Scientist: The target is a DSBA-like thioredoxin domain-containing protein from Actinomycetota.

Target sequence: MALLTLYFDYPSAASVVAVLRLQRLADDGLPVVFEGFDTLGLDTSLPVTLDQYEDLERNGARAAELGMPLRRPSRRPPTIGAHLVGALATETGLGASWRTTCLRAYWTEDADLSEAEVLSALGERAGLDPDACRTALEDRRARLRLRQRMVALRGRGIGGVPVLEVAGGTLLSPDVPDADLRALAGS

Starting minibinder: SKKEQLERILEKLKNVQSKYEDEEVDKLVDSVSDRVNELYESSNIDELERGVDAFIKEIEEEMDQ

The two are predicted to dock like this:
Amino acid sequence: MALLTLYFDYPSAASVVAVLRLQRLADDGLPVVFEGFDTLGLDTSLPVTLDQYEDLERNGARAAELGMPLRRPSRRPPTIGAHLVGALATETGLGASWRTTCLRAYWTEDADLSEAEVLSALGERAGLDPDACRTALEDRRARLRLRQRMVALRGRGIGGVPVLEVAGGTLLSPDVPDADLRALAGS
Amino acid sequence: SKKEQLERILEKLKNVQSKYEDEEVDKLVDSVSDRVNELYESSNIDELERGVDAFIKEIEEEMDQ
């Protein structure tokens, strides 16, 4: 089976749908890697954009069917910290728990994902050691490595999320039927 | 004006490149400069500047060790 990589970000309503769908398929054996991408690319929160509200309108019904009824968020935060915790979660087998907890916090609880104490508390809710979360969030070198990774991804044309990469580098929308996702991995 | 503030923000980023003369710093700064140029028309310029200043501080803290 061919590896699939989903690039996603927490403030993307389409990413809610893609992450929740692909997590369920991965539970059934679909080989999926989930890679976080800070779409804002700046270390400051900005107002929610019209595009983000349109994304919410477009994806809200499907997200609710998947168990996550979306509310309007207050801000578009930087998410590099959330992705640092996500890397820790992946190392400890808690990636799906973390992604689900973090998405719910942003979309249903209006949590400020730019705040380290918020992220550490969410990590604990997801089953992570909160001290390990704080350590990951304070690791300046890991933060710079993640920024460098995101620069490289943008250079490959990955700037909007969600996007699915198939082994061999083809990029496509994950908004396709489950059968098509299984076929891409079976190729 | 917003355009004058934008130019000052971009100059601050260019000064970071001149200060460290480091290939990886250059790539990071170019990326942030691109994001600022993509966002400035649709964003509050003071908020963008705060994001740029936070990035510069992060680079300086790492490089000045």

All structures here are computed, and each binding outcome is judged from those models rather than measured.

The first step makes two edits to the binder, R50W and E58V. What happens?

Colleague: The pair ranks far worse and is dropped. Position 50 has no lasting target contact with either side chain. E58, on the binder's third helix, lies against the target's R143, L144 and R147 and forms salt bridges with both arginines, whereas V58 only grazes R143. Losing that charge pairing is the likely cost, though R50W may contribute.

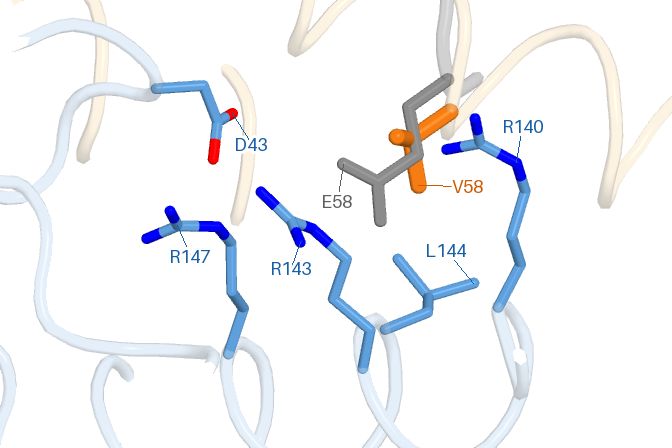
E58V beside the target's D43, R140, R143, L144 and R147, with the old side chain gray, the new one orange and target residues blue. Each close-up shows one of several predicted models, with close polar atoms joined by dashes; a bond that most other predictions lack is treated as absent in the text.

Scientist: What about N15D with S18T, on the first helix?

Colleague: Predicted binding is essentially unchanged. Neither position holds a contact with the target before or after, so the parent sequence stays.

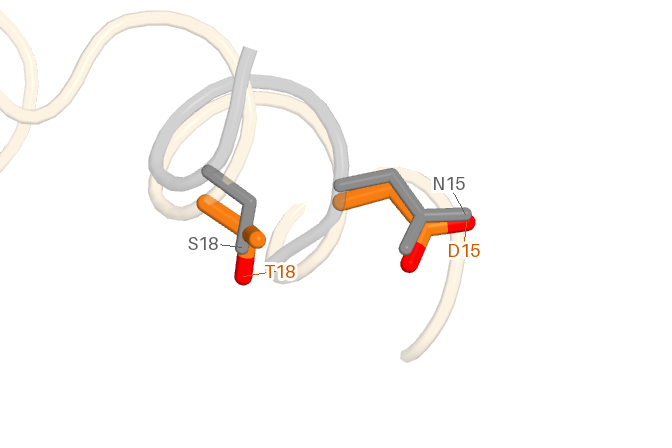
N15D and S18T, with no target residue near enough to draw.

Scientist: Next come S43W, in a binder loop, and E47Y, on the third helix.

Colleague: Together they are expected to reduce affinity sharply, so neither is kept. The original residues brush the target loop around L46. Both aromatic rings press against its L46 and P47, and W43 also reaches T49. Meanwhile, the binder's L48 loses L46, and E58 no longer rests against R147. The added bulk may shift the binder out of its fit.

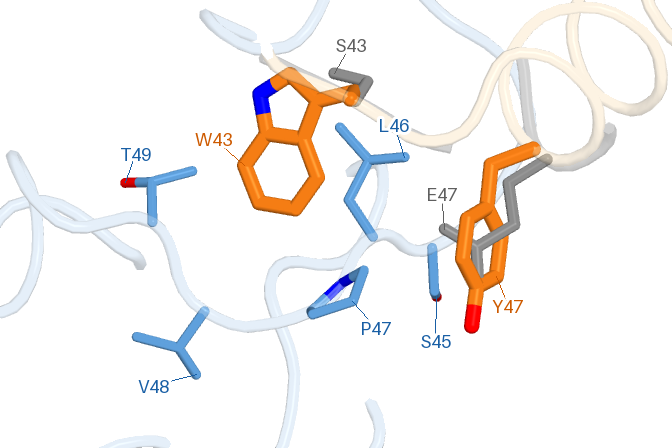
S43W and E47Y beside the target's S45, L46, P47, V48 and T49.

Scientist: How do L48F and G51A fare, on that same helix?

Colleague: They rank far worse and are discarded. L48 sits against the target's L46, and G51 skims D43 and T44. Their replacements both meet the target's L42, as the binder's V32 and F55 now do, but E58 loses L144. This part of the helix may have little room for larger side chains, although the two edits can't be separated.

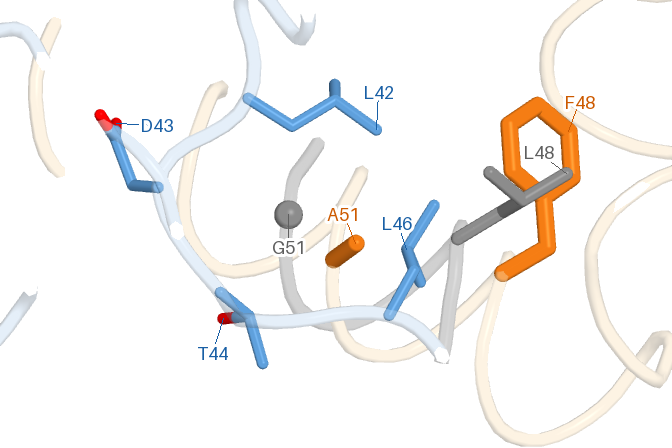
L48F and G51A near the target's L42, D43, T44 and L46.

Scientist: And E58I combined with E61S?

Colleague: That step is predicted to diminish binding greatly, so the parent sequence stands. Position 61 only grazes the target's R140 either way. I58 touches R143 but cannot form salt bridges, and a new one between the binder's E47 and the target's R75 evidently doesn't compensate. As with valine, this suggests that the arginines favor an acidic partner at 58.

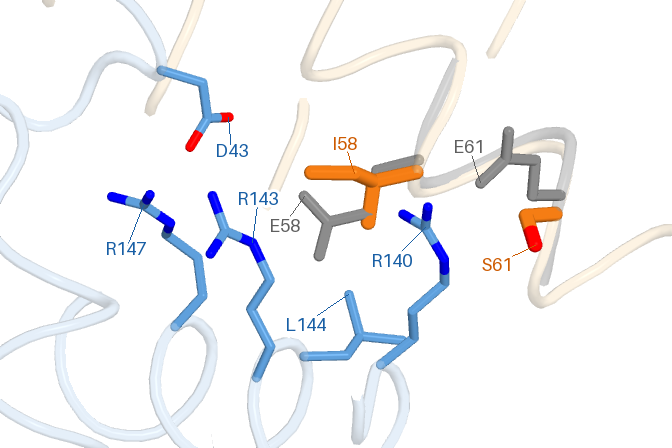
E58I and E61S near the target's D43, R140, R143, L144 and R147.

Scientist: What does R35Q do alone, on the second helix?

Colleague: It ranks about level and isn't adopted. The binder's R35 hydrogen-bonds to the backbone of the target's T39 and L40, but lies near the similarly charged R76 and R154. Glutamine keeps those bonds without the charge, while the binder's L48 loses L46. The hydrogen bonding may matter more here than the charge does.

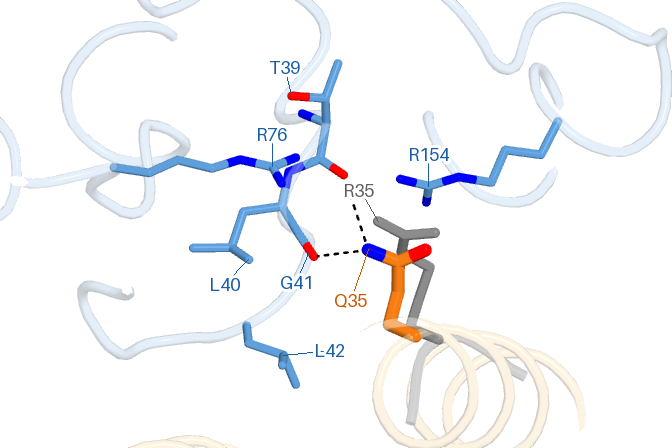
R35Q with the target's T39, L40, G41, L42, R76 and R154.

Scientist: Then G51H with A54R?

Colleague: Predicted binding is reduced, and both are left behind. Where glycine made only glancing contact, H51 lies against the target's L42 and D43 and hydrogen-bonds to the D43 backbone. R54, like alanine, hardly reaches D43. The binder's L28, R35 and L39 gain contacts, but L48 loses L46 and E58 loosens against R143 and L144. Filling the space at 51 may disturb the fit around E58.

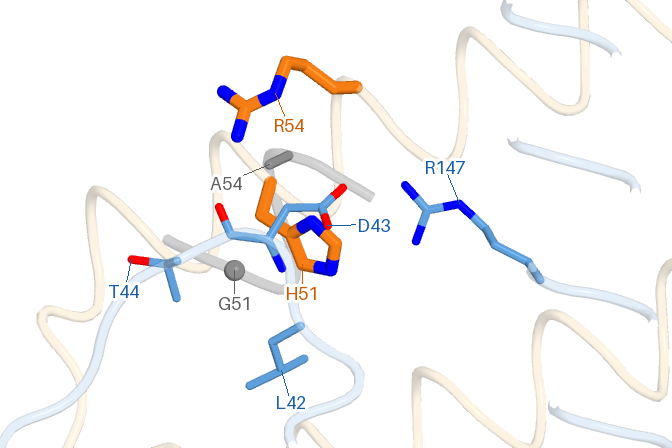
G51H and A54R beside the target's L42, D43, T44 and R147.

Scientist: What comes of shortening the binder's E47, with E47D?

Colleague: It ranks better and enters the parent sequence. Glutamate skims the target loop from T44 to P47, while aspartate settles against L46. The binder's R35 gains contact with G41, though L48 loses L46. The charge is the same, so the shorter side chain plausibly fits this loop better.

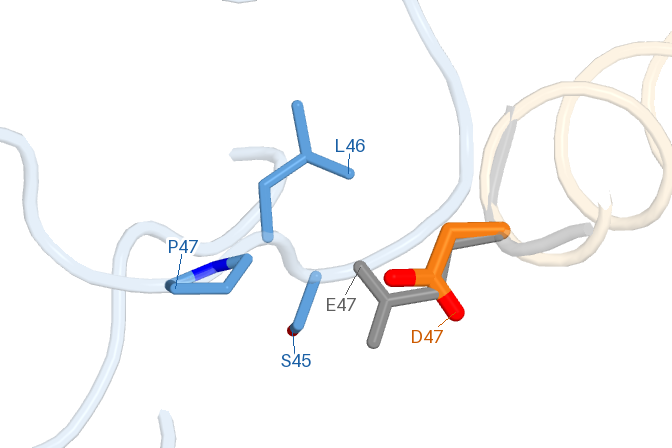
E47D next to the target's S45, L46 and P47.

Scientist: On that background, what about L39H and Q65S?

Colleague: The pair is predicted to boost binding, and both carry forward. On the second helix, H39 keeps leucine's contacts with the target's L42 and L46 and adds L40. The binder's terminal residue gives up a faint touch on R140. R35 loses its hydrogen bonds to the target backbone but moves away from R76 and lies against L42 and R154, and L48 also meets L42. Histidine's flat ring may cover the leucine patch better, though it isn't tested alone.

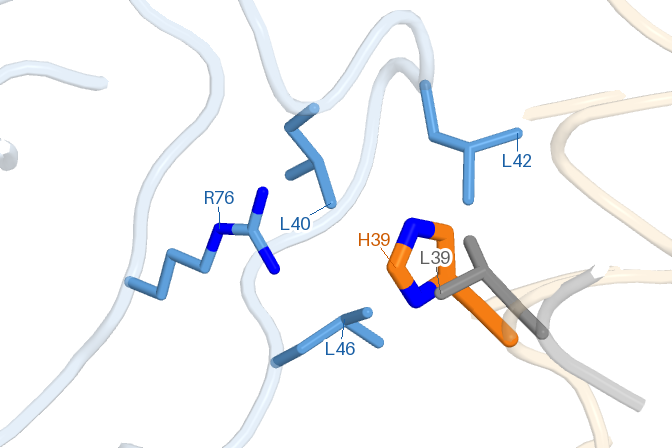
L39H among the target's L40, L42, L46 and R76.

Scientist: How does E61L compare?

Colleague: Predicted binding hardly moves, so glutamate stays. In this parent sequence, the binder's E61 forms a salt bridge with the target's R140, and leucine simply rests against that arginine. Either the bridge is worth little or the nonpolar contact makes up for it.

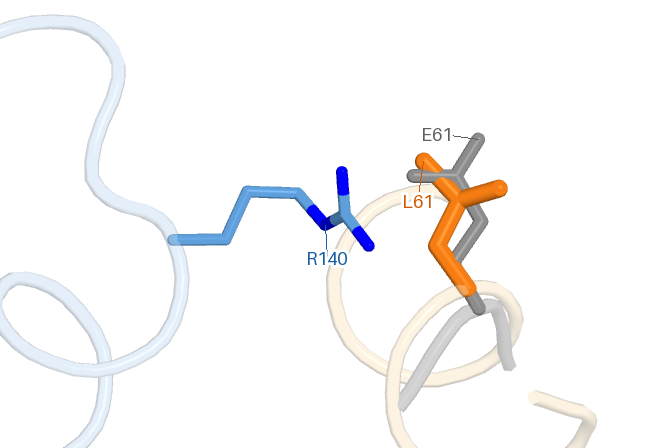
E61L beside the target's R140.

Scientist: Next, V32Y and S42N, both on the second helix.

Colleague: These are expected to enhance affinity, and both join the parent sequence. V32 only brushes the target's G41 and L42. Y32 lies along L42 and D43 and hydrogen-bonds to both the backbone and side chain of D43. The binder's L28 gains L144, S31 gains V151 and R35 regains its bond to the T39 backbone, while E58 loses L144. Position 42 stays in faint contact with L46 and P47. Tyrosine, with its ring and hydroxyl, is the likelier contributor, but that is an inference.

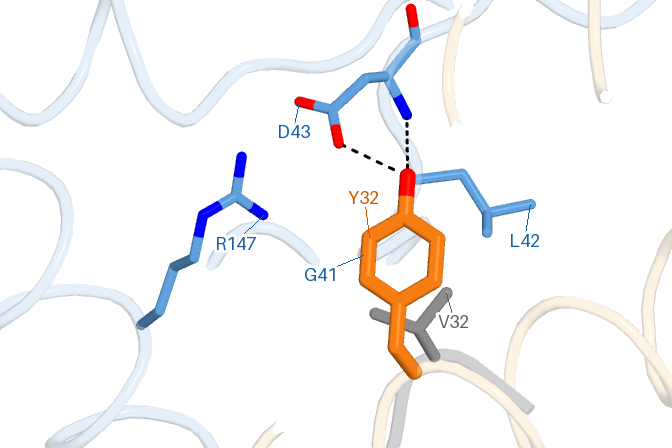
V32Y with the target's G41, L42, D43 and R147.

Scientist: What follows from R35W with D47Y?

Colleague: The variant ranks far worse and is set aside. The prediction can't place it on the target reliably, so its contacts offer no explanation. In the parent sequence, R35 bonds to the backbone of the target's T39 and L40, and D47 just touches T44. Large rings may crowd that loop, but either edit could be responsible.

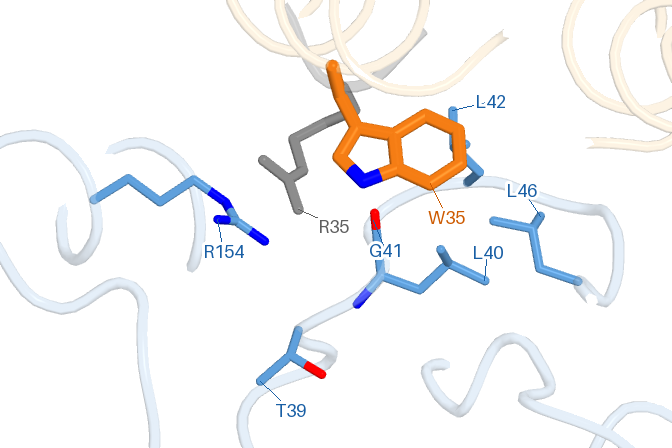
R35W laid onto the earlier design's pose, near the target's T39, L40, G41, L42, L46 and R154.

Scientist: And I59F, on the third helix?

Colleague: Predicted binding is about the same, and the edit isn't kept. Phenylalanine makes fuller contact with the target's L144 than isoleucine does, and the binder's E58 and E62 reach R140, E62 through a salt bridge. However, L28 loses L144 and Q148, and Y32 sits less closely against D43. The gains and losses seem to cancel.

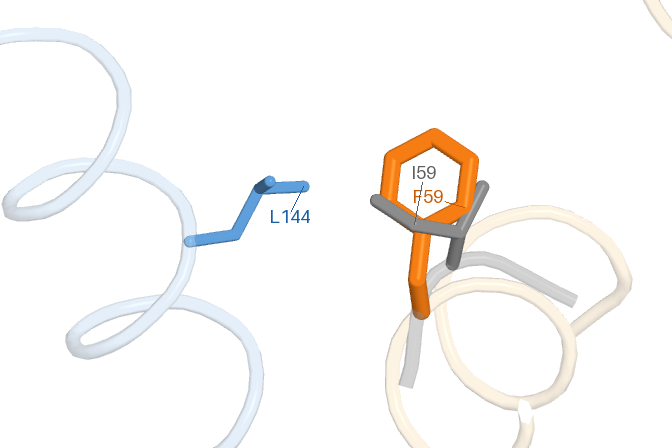
I59F beside the target's L144.

Scientist: What about K27Y, on the second helix?

Colleague: It ranks much like the parent sequence, which is retained. Lysine and tyrosine both only skim the target's V151, so the ring finds little to engage.

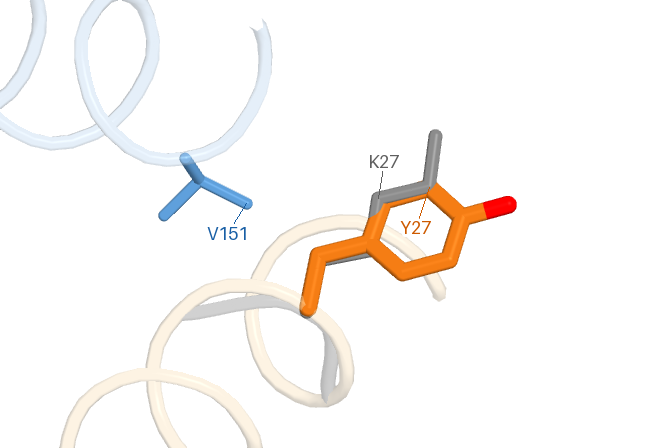
K27Y near the target's V151.

Scientist: How about N15D again, now with E24D?

Colleague: Predicted binding is effectively unchanged, so neither is adopted. The binder's position 15 still makes no stable contact, and either acid at 24 only grazes the target's Q148.

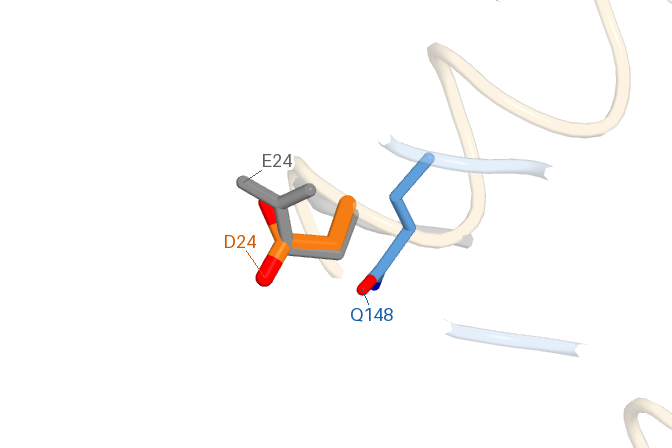
E24D near the target's Q148.

Scientist: Which design comes out best overall?

Colleague: The one carrying V32Y, L39H, S42N, E47D and Q65S. It ranks far better than the start, and its interface is predicted with confidence.

Final sequence: SKKEQLERILEKLKNVQSKYEDEEVDKLVDSYSDRVNEHYENSNIDDLERGVDAFIKEIEEEMDS

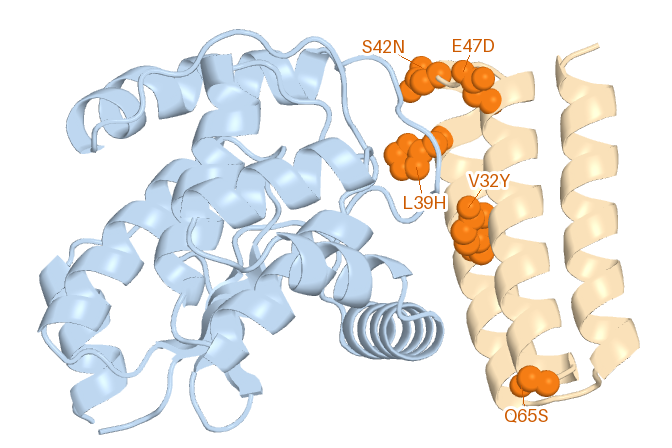
The whole final complex, with the target pale blue, the binder pale orange and side chains that differ from the start as orange spheres.

Scientist: So what does this target want from a binder?

Colleague: The predictions favor gripping two surfaces. Against the target's arginine-rich helix, they favor acids at binder positions 58 and 62, with E58 pairing with R143 and R147, and E62 with R141. The nonpolar L28 and F55 and the small S31 cover the stretch from L144 to V151.

Against the target loop from T39 to P47, they favor tyrosine at 32 to bond with D43, and arginine or glutamine at 35 to bond with the backbone. Histidine at 39 and leucine at 48 suit the loop's leucines, and a short aspartate suits 47.

They disfavor nonpolar replacements at 58, aromatic bulk at 35, 43, 47 or 48, and anything larger than glycine at 51. Those warnings all come from paired edits, so they are less certain for any single position. Extra contact with the loop appears useful only when the acids stay seated against the target's arginines.